# Editing a minibinder against a Pseudomonas glyoxalase-related protein

The target was a glyoxalase-related protein domain-containing protein from the Pseudomonas aeruginosa group.

Target sequence: MQTIESLKSQAKRLRTHFSAQNIELSHSQTLEAIAVIHGFKDWNTASALSPKKIKYPTTDESVEQLRERFNDMARTYATKPEGSPLSDEEKTEVKILLHQLGVAAKRQQTLS

Starting minibinder: SKEKKELKKLLKEEIKFYAPILRHLFKEVVLENKEIFSKSQFKKLKKFFITQFYNIIDSEIDEYGIVDGDIEDFEEEMLEEFEEEFEEILESL

Here is the predicted structure of the unmutated complex.
């Protein structure tokens, strides 16, 4: 089964394709089209039933520890040679880290 | 529906929660590398932060399971605002 990220990527490519032919589709139109192509009634159904690729584990790391790990990744990316995109693994790691930062930040606000 | 409208509001509030976190981190990394990074490296740094904001928005939308034009318009507006803020920070160097 396709992930939500895969379906959204397909929708973006579809919109870009038609835009190049001077046919402007809305974001909703392309998402609904992709949902129908994959056999779903509509996009809300497709997104509800499609698996997520990323699981967000919890962590006990402090906001400071998470901030430093995130900043290390940012500095590493900035010093890469031009045209060096993040790998799929790096994208996943950064998503997890930012989510953990958000959770830690919310937890810190609650305790204060 | 009323329930869907309330869920969209919560989704937007969740996305707005991450914006100040990323803004603070960007300022911090920029200031720490003010005398070290080239213009090209600062451009890559900005791209990194914009990409991460896009990724968290995308992830939150997936978690709530609600996608329509209103939410996509909101995403575009947030990303444009974020890019402008980051350019302002870089120009202050």
């Amino acid at each position: 089964m396709q992930t939500i990220e895969s379906l959204k990527s397909q929708a973006k490519r579809l919109r870009t394709h038609f835009s190049a032919q001077n046919i402007e589709l809305s974001h909703s139109q392309t998402l609904e089209a992709i949902a129908v192509i994959h056999g779903f009634k509509d996009w809300n159904t497709a997104s509800a039933l499609s698996p997520k690729k990323i699981k967000y584990p919890t962590t006990d790391e402090s906001v400071e520890q998470l901030r430093e790990r995130f900043n290390d990744m940012a500095r590493t990316y900035a010093t890469k040679p031009e045209g060096s995109p993040l790998s799929d693994e790096e994208k996943t790691e950064v998503k997890i880290l930012l989510h953990q930062l958000g959770v830690a930040a919310k937890r810190q606000q609650t305790l204060s | 529906s009323k329930e869907k409208k309330e869920l969209k509001k919560l989704l937007k509030e969740e996305i707005k929660f991450y914006a100040p976190i990323l803004r603070h981190l960007f300022k911090e990394v920029v200031l720490e590398n003010k005398e070290i990074f080239s213009k090209s490296q600062f451009k890559k740094l900005k791209k990194f932060f914009i990409t991460q904001f896009y990724n968290i928005i995308d992830s939150e939308i997936d978690e709530y399971g609600i996608v329509d034009g209103d939410i996509e318009d909101f995403e575009e507006e947030m990303l444009e605002e974020f890019e402008e803020e980051f350019e302002e920070i870089l120009e202050s160097l």

All structures and binding effects here were predicted by a model, and experiments might show something different.

## F17M+E28Q+Q52D+S59Y

In the starting binder, our first reference, Phe17 lay against target Gly102, Ala105 and Lys106, and Glu28 engaged target Arg67 and Asn71. Binder Gln52 touched target Phe70, Val94 and Leu98, while Ser59 grazed target Tyr56.

The variant was computed to be strongly unfavorable, with no reliable binding pose. Burying aspartate among nonpolar residues may have hurt, as may neutralizing Glu28.

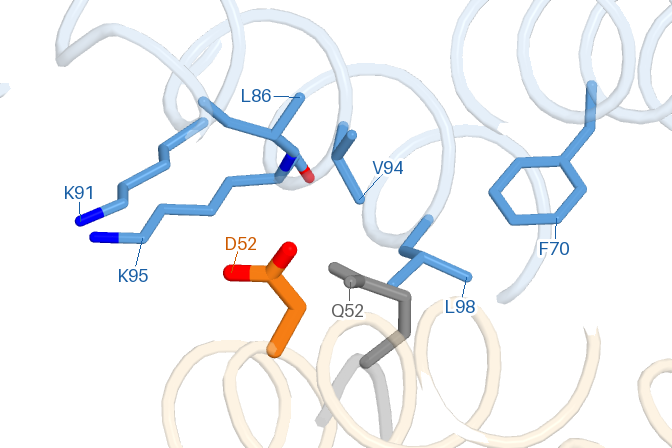
Q52D near target Phe70, Val94 and Leu98, with the old side chain gray, the new one orange and target residues blue. Throughout, dashed lines are the polar contacts of just the one model drawn; some don't hold up in repeat predictions, and the text doesn't count them.

## K47V+I56T+V67W

Binder Lys47 brushed target Tyr77, Ile56 rested on target Leu98, and the loop residue Val67 met target Trp43.

The computed effect was neutral, so the reference stayed. Binder Val47 still brushed Tyr77, Thr56 scarcely reached Leu98, and Trp67 leaned on target His27. These sites may have been tolerant, or gains and losses may have canceled.

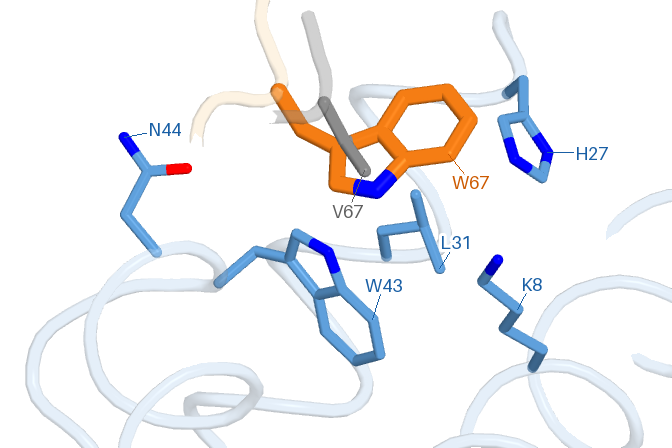
V67W with target His27, Leu31 and Trp43.

## K4S+V29K+V67W+G69N

Binder Lys4 had no regular partner, Val29 touched target Asn71, and Val67 touched target Trp43. The backbone of binder Gly69 hydrogen-bonded to target Ser28.

This set was computed to be highly unfavorable, and its placement became uncertain. V67W had just been tolerated, which pointed toward the other edits. Lys29, for example, might have brought positive charge too near the target's arginines.

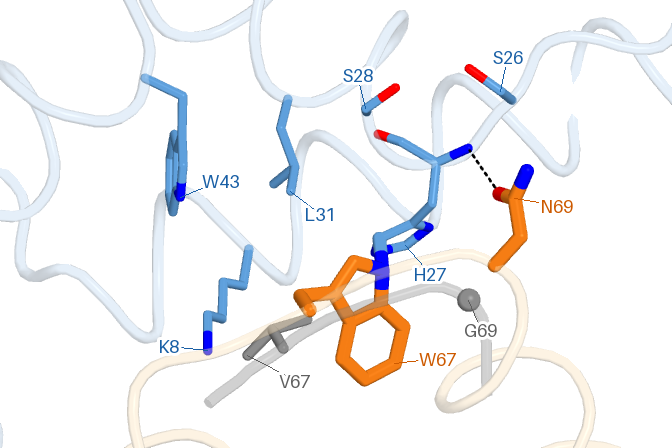
V67W+G69N near target His27, Ser28 and Trp43.

## F42L+K44R+I56V+E72D

Binder Lys44 lay along target Tyr77, Ala78 and Glu82 and hydrogen-bonded to the target's Lys80 backbone. Binder Ile56 met target Leu98, Glu72 met target His27, and Phe42 made no lasting contact.

Together, the edits were computed to be unfavorable. Binder Val56 kept Leu98 and Leu42 remained free, but Arg44 only skimmed the target, Asp72 lost His27, and Phe48 lost target Met73. This general loosening probably mattered.

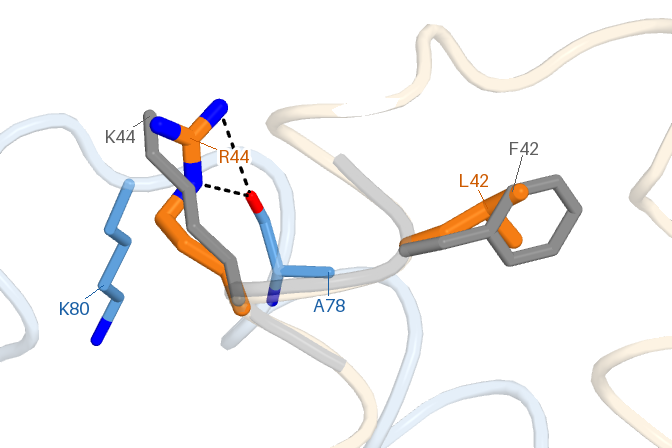
K44R+F42L near target Ala78 and Lys80, with the old binder overlaid on the new pose.

## G69S

This edit replaced binder Gly69 in the third helix, whose backbone bonded to target Ser28.

It was computed to be favorable and became the reference. Ser69 itself held no steady contact, but binder Ile21 gained target Leu101, and binder Lys44 bonded to the target's Tyr77 backbone. The benefit therefore seemed indirect, perhaps a small reseating of the helices.

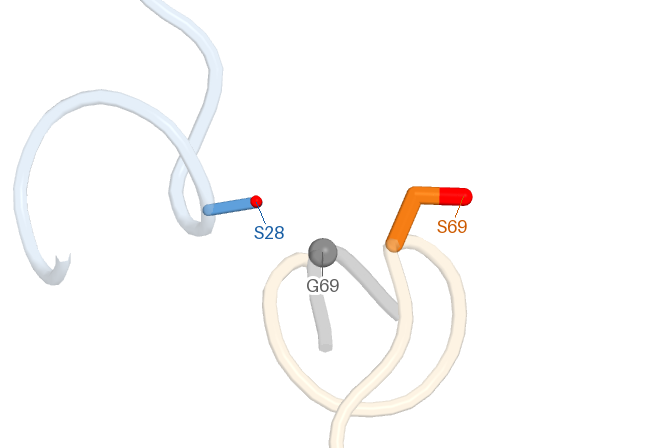
G69S beside target Ser28.

## K44R

Binder Lys44, in the second helix, now had that bond to Tyr77 and rested against target Tyr77 and Ala78.

Arginine was computed to be unfavorable here. It hydrogen-bonded to the target backbone at Tyr77, Lys80 and Ser84, and its packing moved from Ala78 to Lys80. The contacts did not explain the result, and extra hydrogen bonds were no guarantee of improvement.

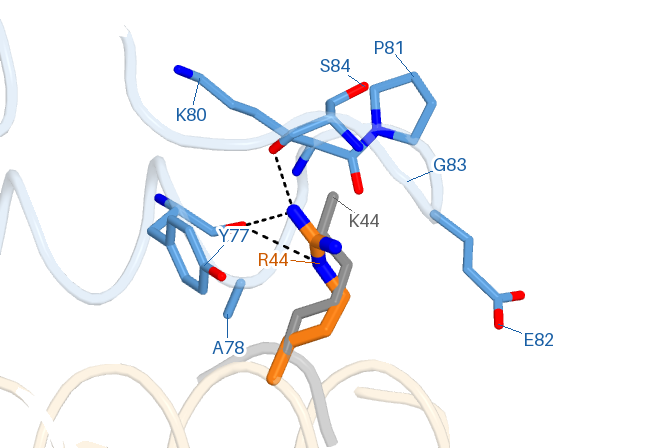
K44R with target Tyr77, Ala78, Lys80 and Ser84.

## Y54F

Binder Tyr54, also in the second helix, lay against target Lys12. The edit removed only its hydroxyl.

The change was computed to be severely unfavorable, leaving no dependable pose. That packing contact alone could not account for it, though the hydroxyl may have suited the polar surroundings of Lys12.

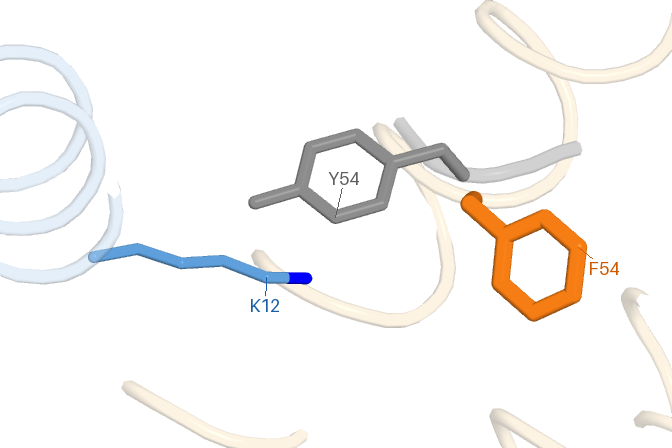
Y54F near target Lys12, with the variant overlaid on the earlier pose.

## N33Y+K44R+Y54F

Binder Asn33 grazed target Arg75, Lys44 held target Tyr77 and Ala78, and Tyr54 touched target Lys12.

The combination was computed to be very unfavorable and could not be placed reliably. Y54F had done as much alone, so it was the likeliest cause, and its companions offered no rescue.

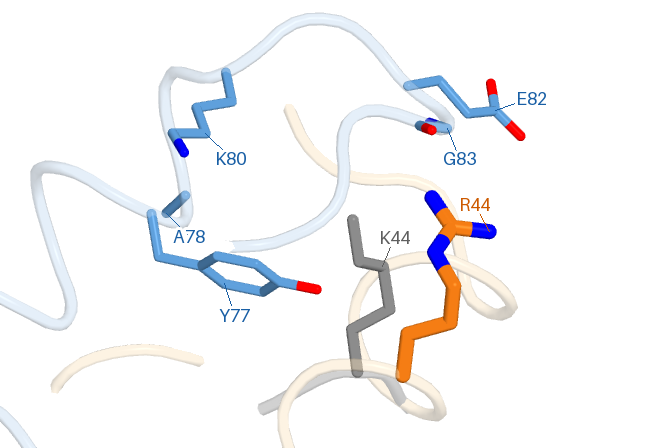
K44R near target Tyr77, Ala78 and Lys80.

## Y18M+F48Q+Y54Q+I56N

Binder Phe48 sat among target Phe70, Met73, Ala74, Tyr77, Leu86 and Val94. Binder Tyr18 covered target Leu98 and Gly102, Ile56 also met Leu98, and Tyr54 met target Lys12.

A strongly unfavorable effect was computed, with no clear binding arrangement. Amides at positions 48 and 56 probably matched the greasy surface poorly, although Tyr54 had been removed too.

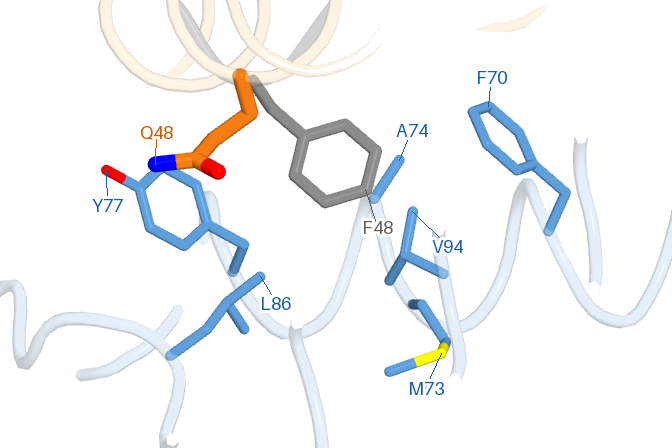
F48Q near target Phe70, Met73, Tyr77 and Val94, with the variant overlaid on the earlier pose.

## Y18N+I21P+F49R

In the binder's first helix, Tyr18 touched target Leu98 and Gly102, and Ile21 touched target Leu101. Binder Phe49 rested on target Phe70 and Ala74.

These edits were computed to be highly unfavorable, and no trustworthy pose emerged. Proline could have broken the helix, while asparagine and arginine likely made poor substitutes for rings on a nonpolar patch.

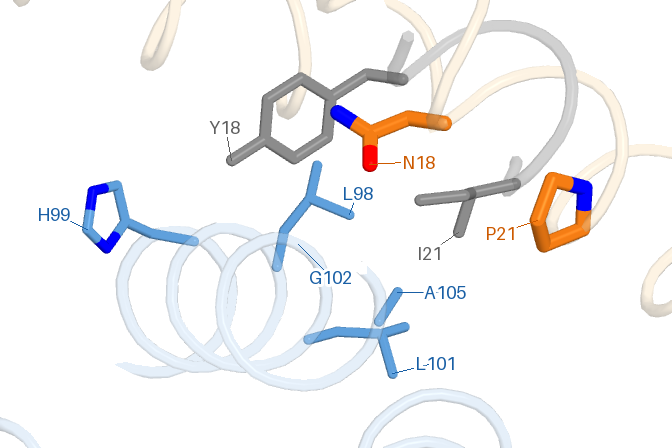
Y18N+I21P near target Leu98, Leu101 and Gly102, with the variant overlaid on the earlier pose.

## E28Q+E32D+F37M+F49Y

Binder Glu28 and Glu32 formed salt bridges with target Arg67 and Arg75, respectively, and Glu28 also bonded to target Asn71. Binder Phe37 covered target Arg75, Ala78 and Thr79, while Phe49 met target Phe70 and Ala74.

Conservative as it looked, the variant was computed to be very unfavorable, its pose unresolved. Removing one charge and shortening another may have undone both bridges, and the Tyr49 hydroxyl may have fitted badly.

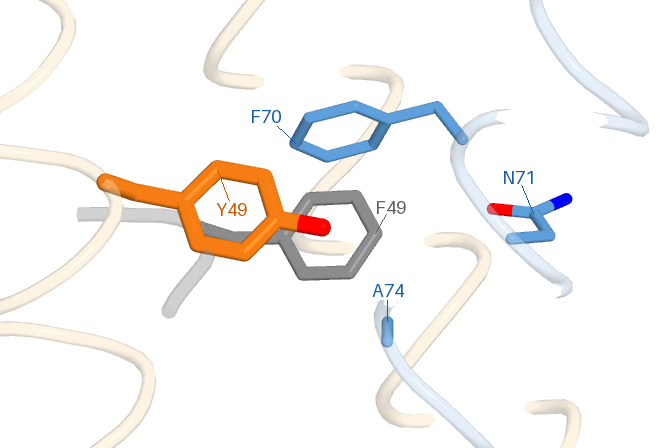
F49Y with target Phe70, Asn71 and Ala74.

## L25M+E32D+F48L+D62A

Binder Leu25 touched target Arg67 and Phe70, and Phe48 filled the patch around target Met73 and Val94. Binder Glu32 and Asp62 paired with target Arg75 and Lys8, respectively.

The result was computed to be sharply unfavorable, without a credible pose. Leucine may have underfilled the space left by Phe48, but both salt bridges were also altered, so blame could not be assigned.

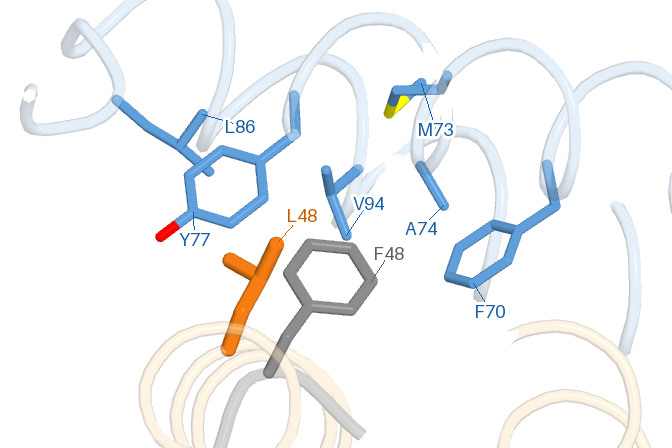
F48L among target Phe70, Met73, Tyr77 and Val94.

## Y18A+E28R+V67P

Binder Tyr18 lay over target Leu98 and Gly102, Glu28 engaged target Arg67 and Asn71, and Val67 by now had no regular partner.

This variant was computed to be strongly unfavorable, and its position was uncertain. Binder Arg28 would presumably have repelled Arg67, while alanine offered little of tyrosine's packing surface.

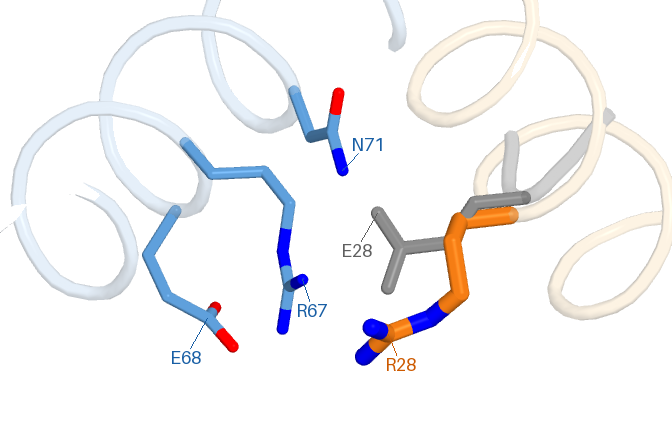
E28R near target Arg67, Glu68 and Asn71.

## E32Q+K44E+Q52L+D58E

Binder Glu32 paired with target Arg75, Lys44 bonded to the target's Tyr77 backbone, and Gln52 touched target Phe70 and Val94. Binder Asp58 lacked a steady contact.

The edits were computed to be heavily unfavorable, yielding no convincing complex. Glutamate at 44 could not donate a hydrogen bond to a backbone carbonyl, and Gln32 could not form a salt bridge, either of which may have contributed.

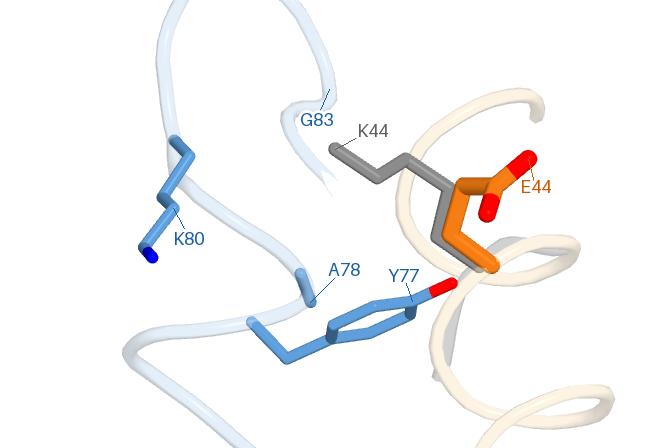
K44E near target Tyr77, Ala78 and Lys80, with the variant overlaid on the earlier pose.

## E14K+F17M+F48S

Binder Glu14 paired with target Lys106, Phe17 covered target Gly102, Ala105 and Lys106, and Phe48 occupied the patch beside target Phe70.

Here the computed effect was extremely unfavorable, with no dependable placement. Serine likely left that patch unfilled, and binder Lys14 would have faced a like charge.

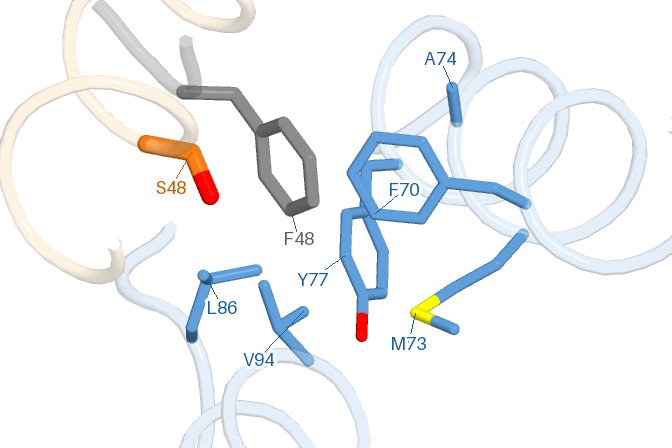
F48S among target Phe70, Met73, Tyr77 and Val94.

## F17Q

Binder Phe17, in the first helix, laid its ring over target Gly102, Ala105 and Lys106.

Glutamine was computed to be unfavorable. It hydrogen-bonded to Lys106 but gave up the packing, and binder Lys44 lost its bond to target Tyr77. Small residues such as glycine and alanine leave a flat helical surface, which a ring probably covered better.

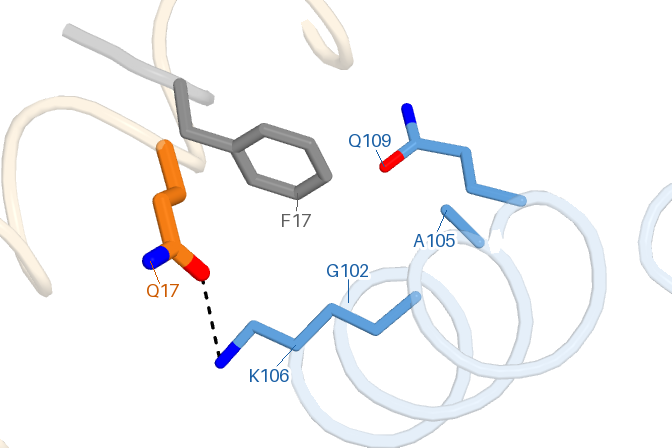
F17Q with target Gly102, Ala105 and Lys106.

## H24D+I36S+K47E+T51D

Binder His24, Ile36 and Thr51 made no lasting target contacts, and Lys47 only brushed target Tyr77.

The set was computed to be favorable, and all of it entered the reference. Binder Glu47 hydrogen-bonded to Tyr77 and Asp51 formed a salt bridge with target Lys12, while Asp24 and Ser36 stayed free. The new polar pairings plausibly helped, though neither was tested alone.

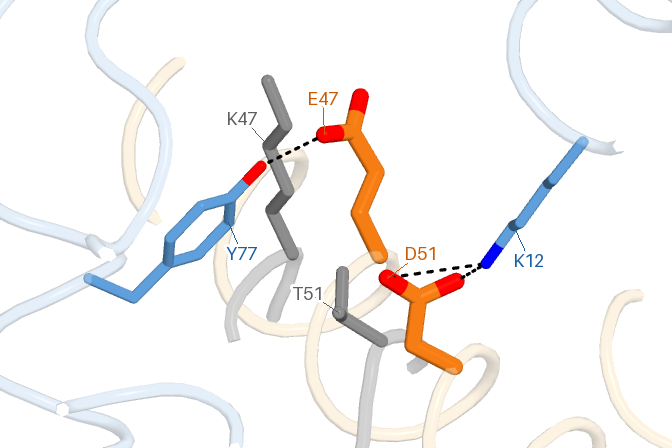
K47E+T51D with target Lys12 and Tyr77.

## L25A+K44R+V67N

Binder Leu25 touched target Arg67 and Phe70, Lys44 rested on target Tyr77 and Ala78, and Val67 now met target Ser28.

This variant was computed to be favorable and took over as the reference. Binder Arg44 bonded to the target's Tyr77 and Ser84 backbone while keeping Ala78, Ala25 retained only Arg67, and Asn67 had no steady partner. Elsewhere, binder Glu14, Leu22 and Phe37 lost target Lys106, Leu98 and Arg75, respectively.

The contacts did not readily explain the gain. Since K44R alone had been unfavorable, any benefit from it presumably depended on the other changes.

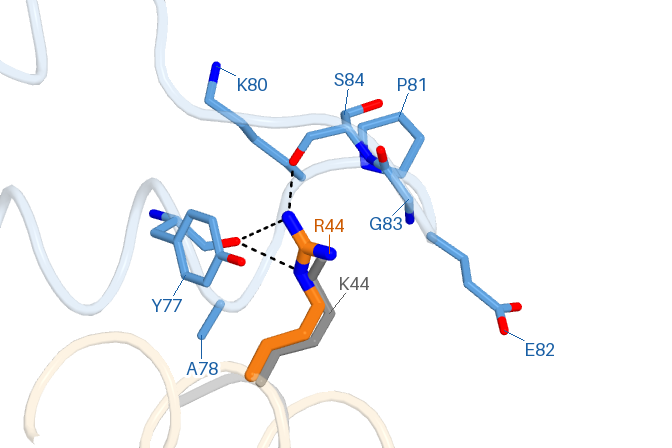
K44R with target Tyr77, Ala78 and Ser84, with the old binder overlaid on the new pose.

## D68I

Binder Asp68 sat in a loop, without a regular target contact.

Isoleucine was computed to be unfavorable. It nestled against target Ser28, Leu31, Glu32 and Trp43, and binder Tyr54 gained packing and a hydrogen bond with target Arg15. However, binder Glu28 came close to target Glu68, and that repulsion may have offset the added contacts.

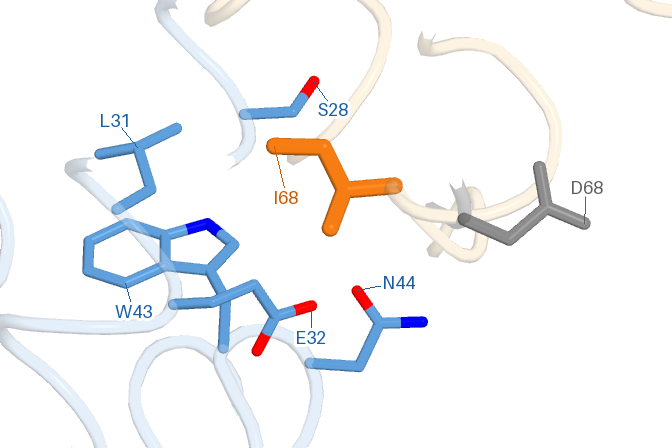
D68I with target Ser28, Leu31, Glu32 and Trp43, with the old binder overlaid on the new pose.

## The final design

The best design carried H24D+L25A+I36S+K44R+K47E+T51D+V67N+G69S. It was computed to be far more favorable than the start, with a confidently predicted interface.

Final sequence: SKEKKELKKLLKEEIKFYAPILRDAFKEVVLENKESFSKSQFKRLKEFFIDQFYNIIDSEIDEYGINDSDIEDFEEEMLEEFEEEFEEILESL

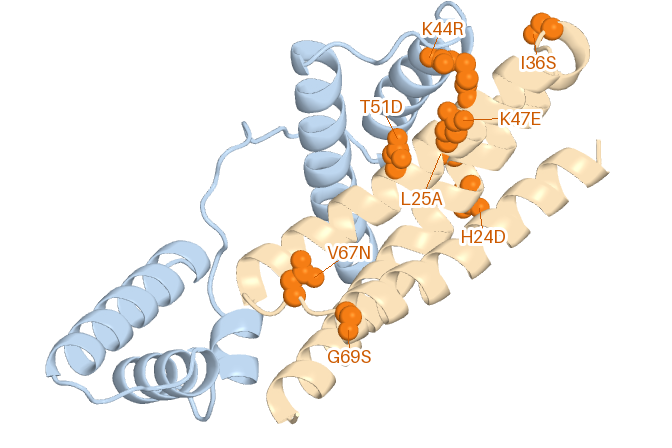
The final complex, with the target pale blue, the binder pale orange and side chains differing from the start as orange spheres.

## What this target wants from a binder

The predictions favored a nonpolar center. Binder Phe48, Phe49 and Leu45 covered the target surface around Phe70, Ala74 and Ala78, supported by Leu22 and the loop's Phe37. Binder Tyr18 and Ile56 covered target Leu98, and Phe17 lay over target Gly102 and Ala105. Among these, only the ring at 17 was tested alone.

Around that center, they favored acids facing positive charges: binder Glu28, Glu32 and Glu63 paired with target Arg67, Arg75 and Lys52, respectively. Binder Glu47 bonded to target Tyr77, while Asp51 stayed in the design without keeping its bridge to target Lys12. Binder position 44 suited a long hydrogen-bond donor, lysine or arginine depending on context. Tyr54 and Ser69 were also preferred, for reasons their own contacts left unclear.

The predictions argued against small or polar replacements for the interface rings, against weakening the acids that faced arginines, and against proline within a helix, although most of that evidence came from combined edits. They also gave no reason to add contacts for their own sake.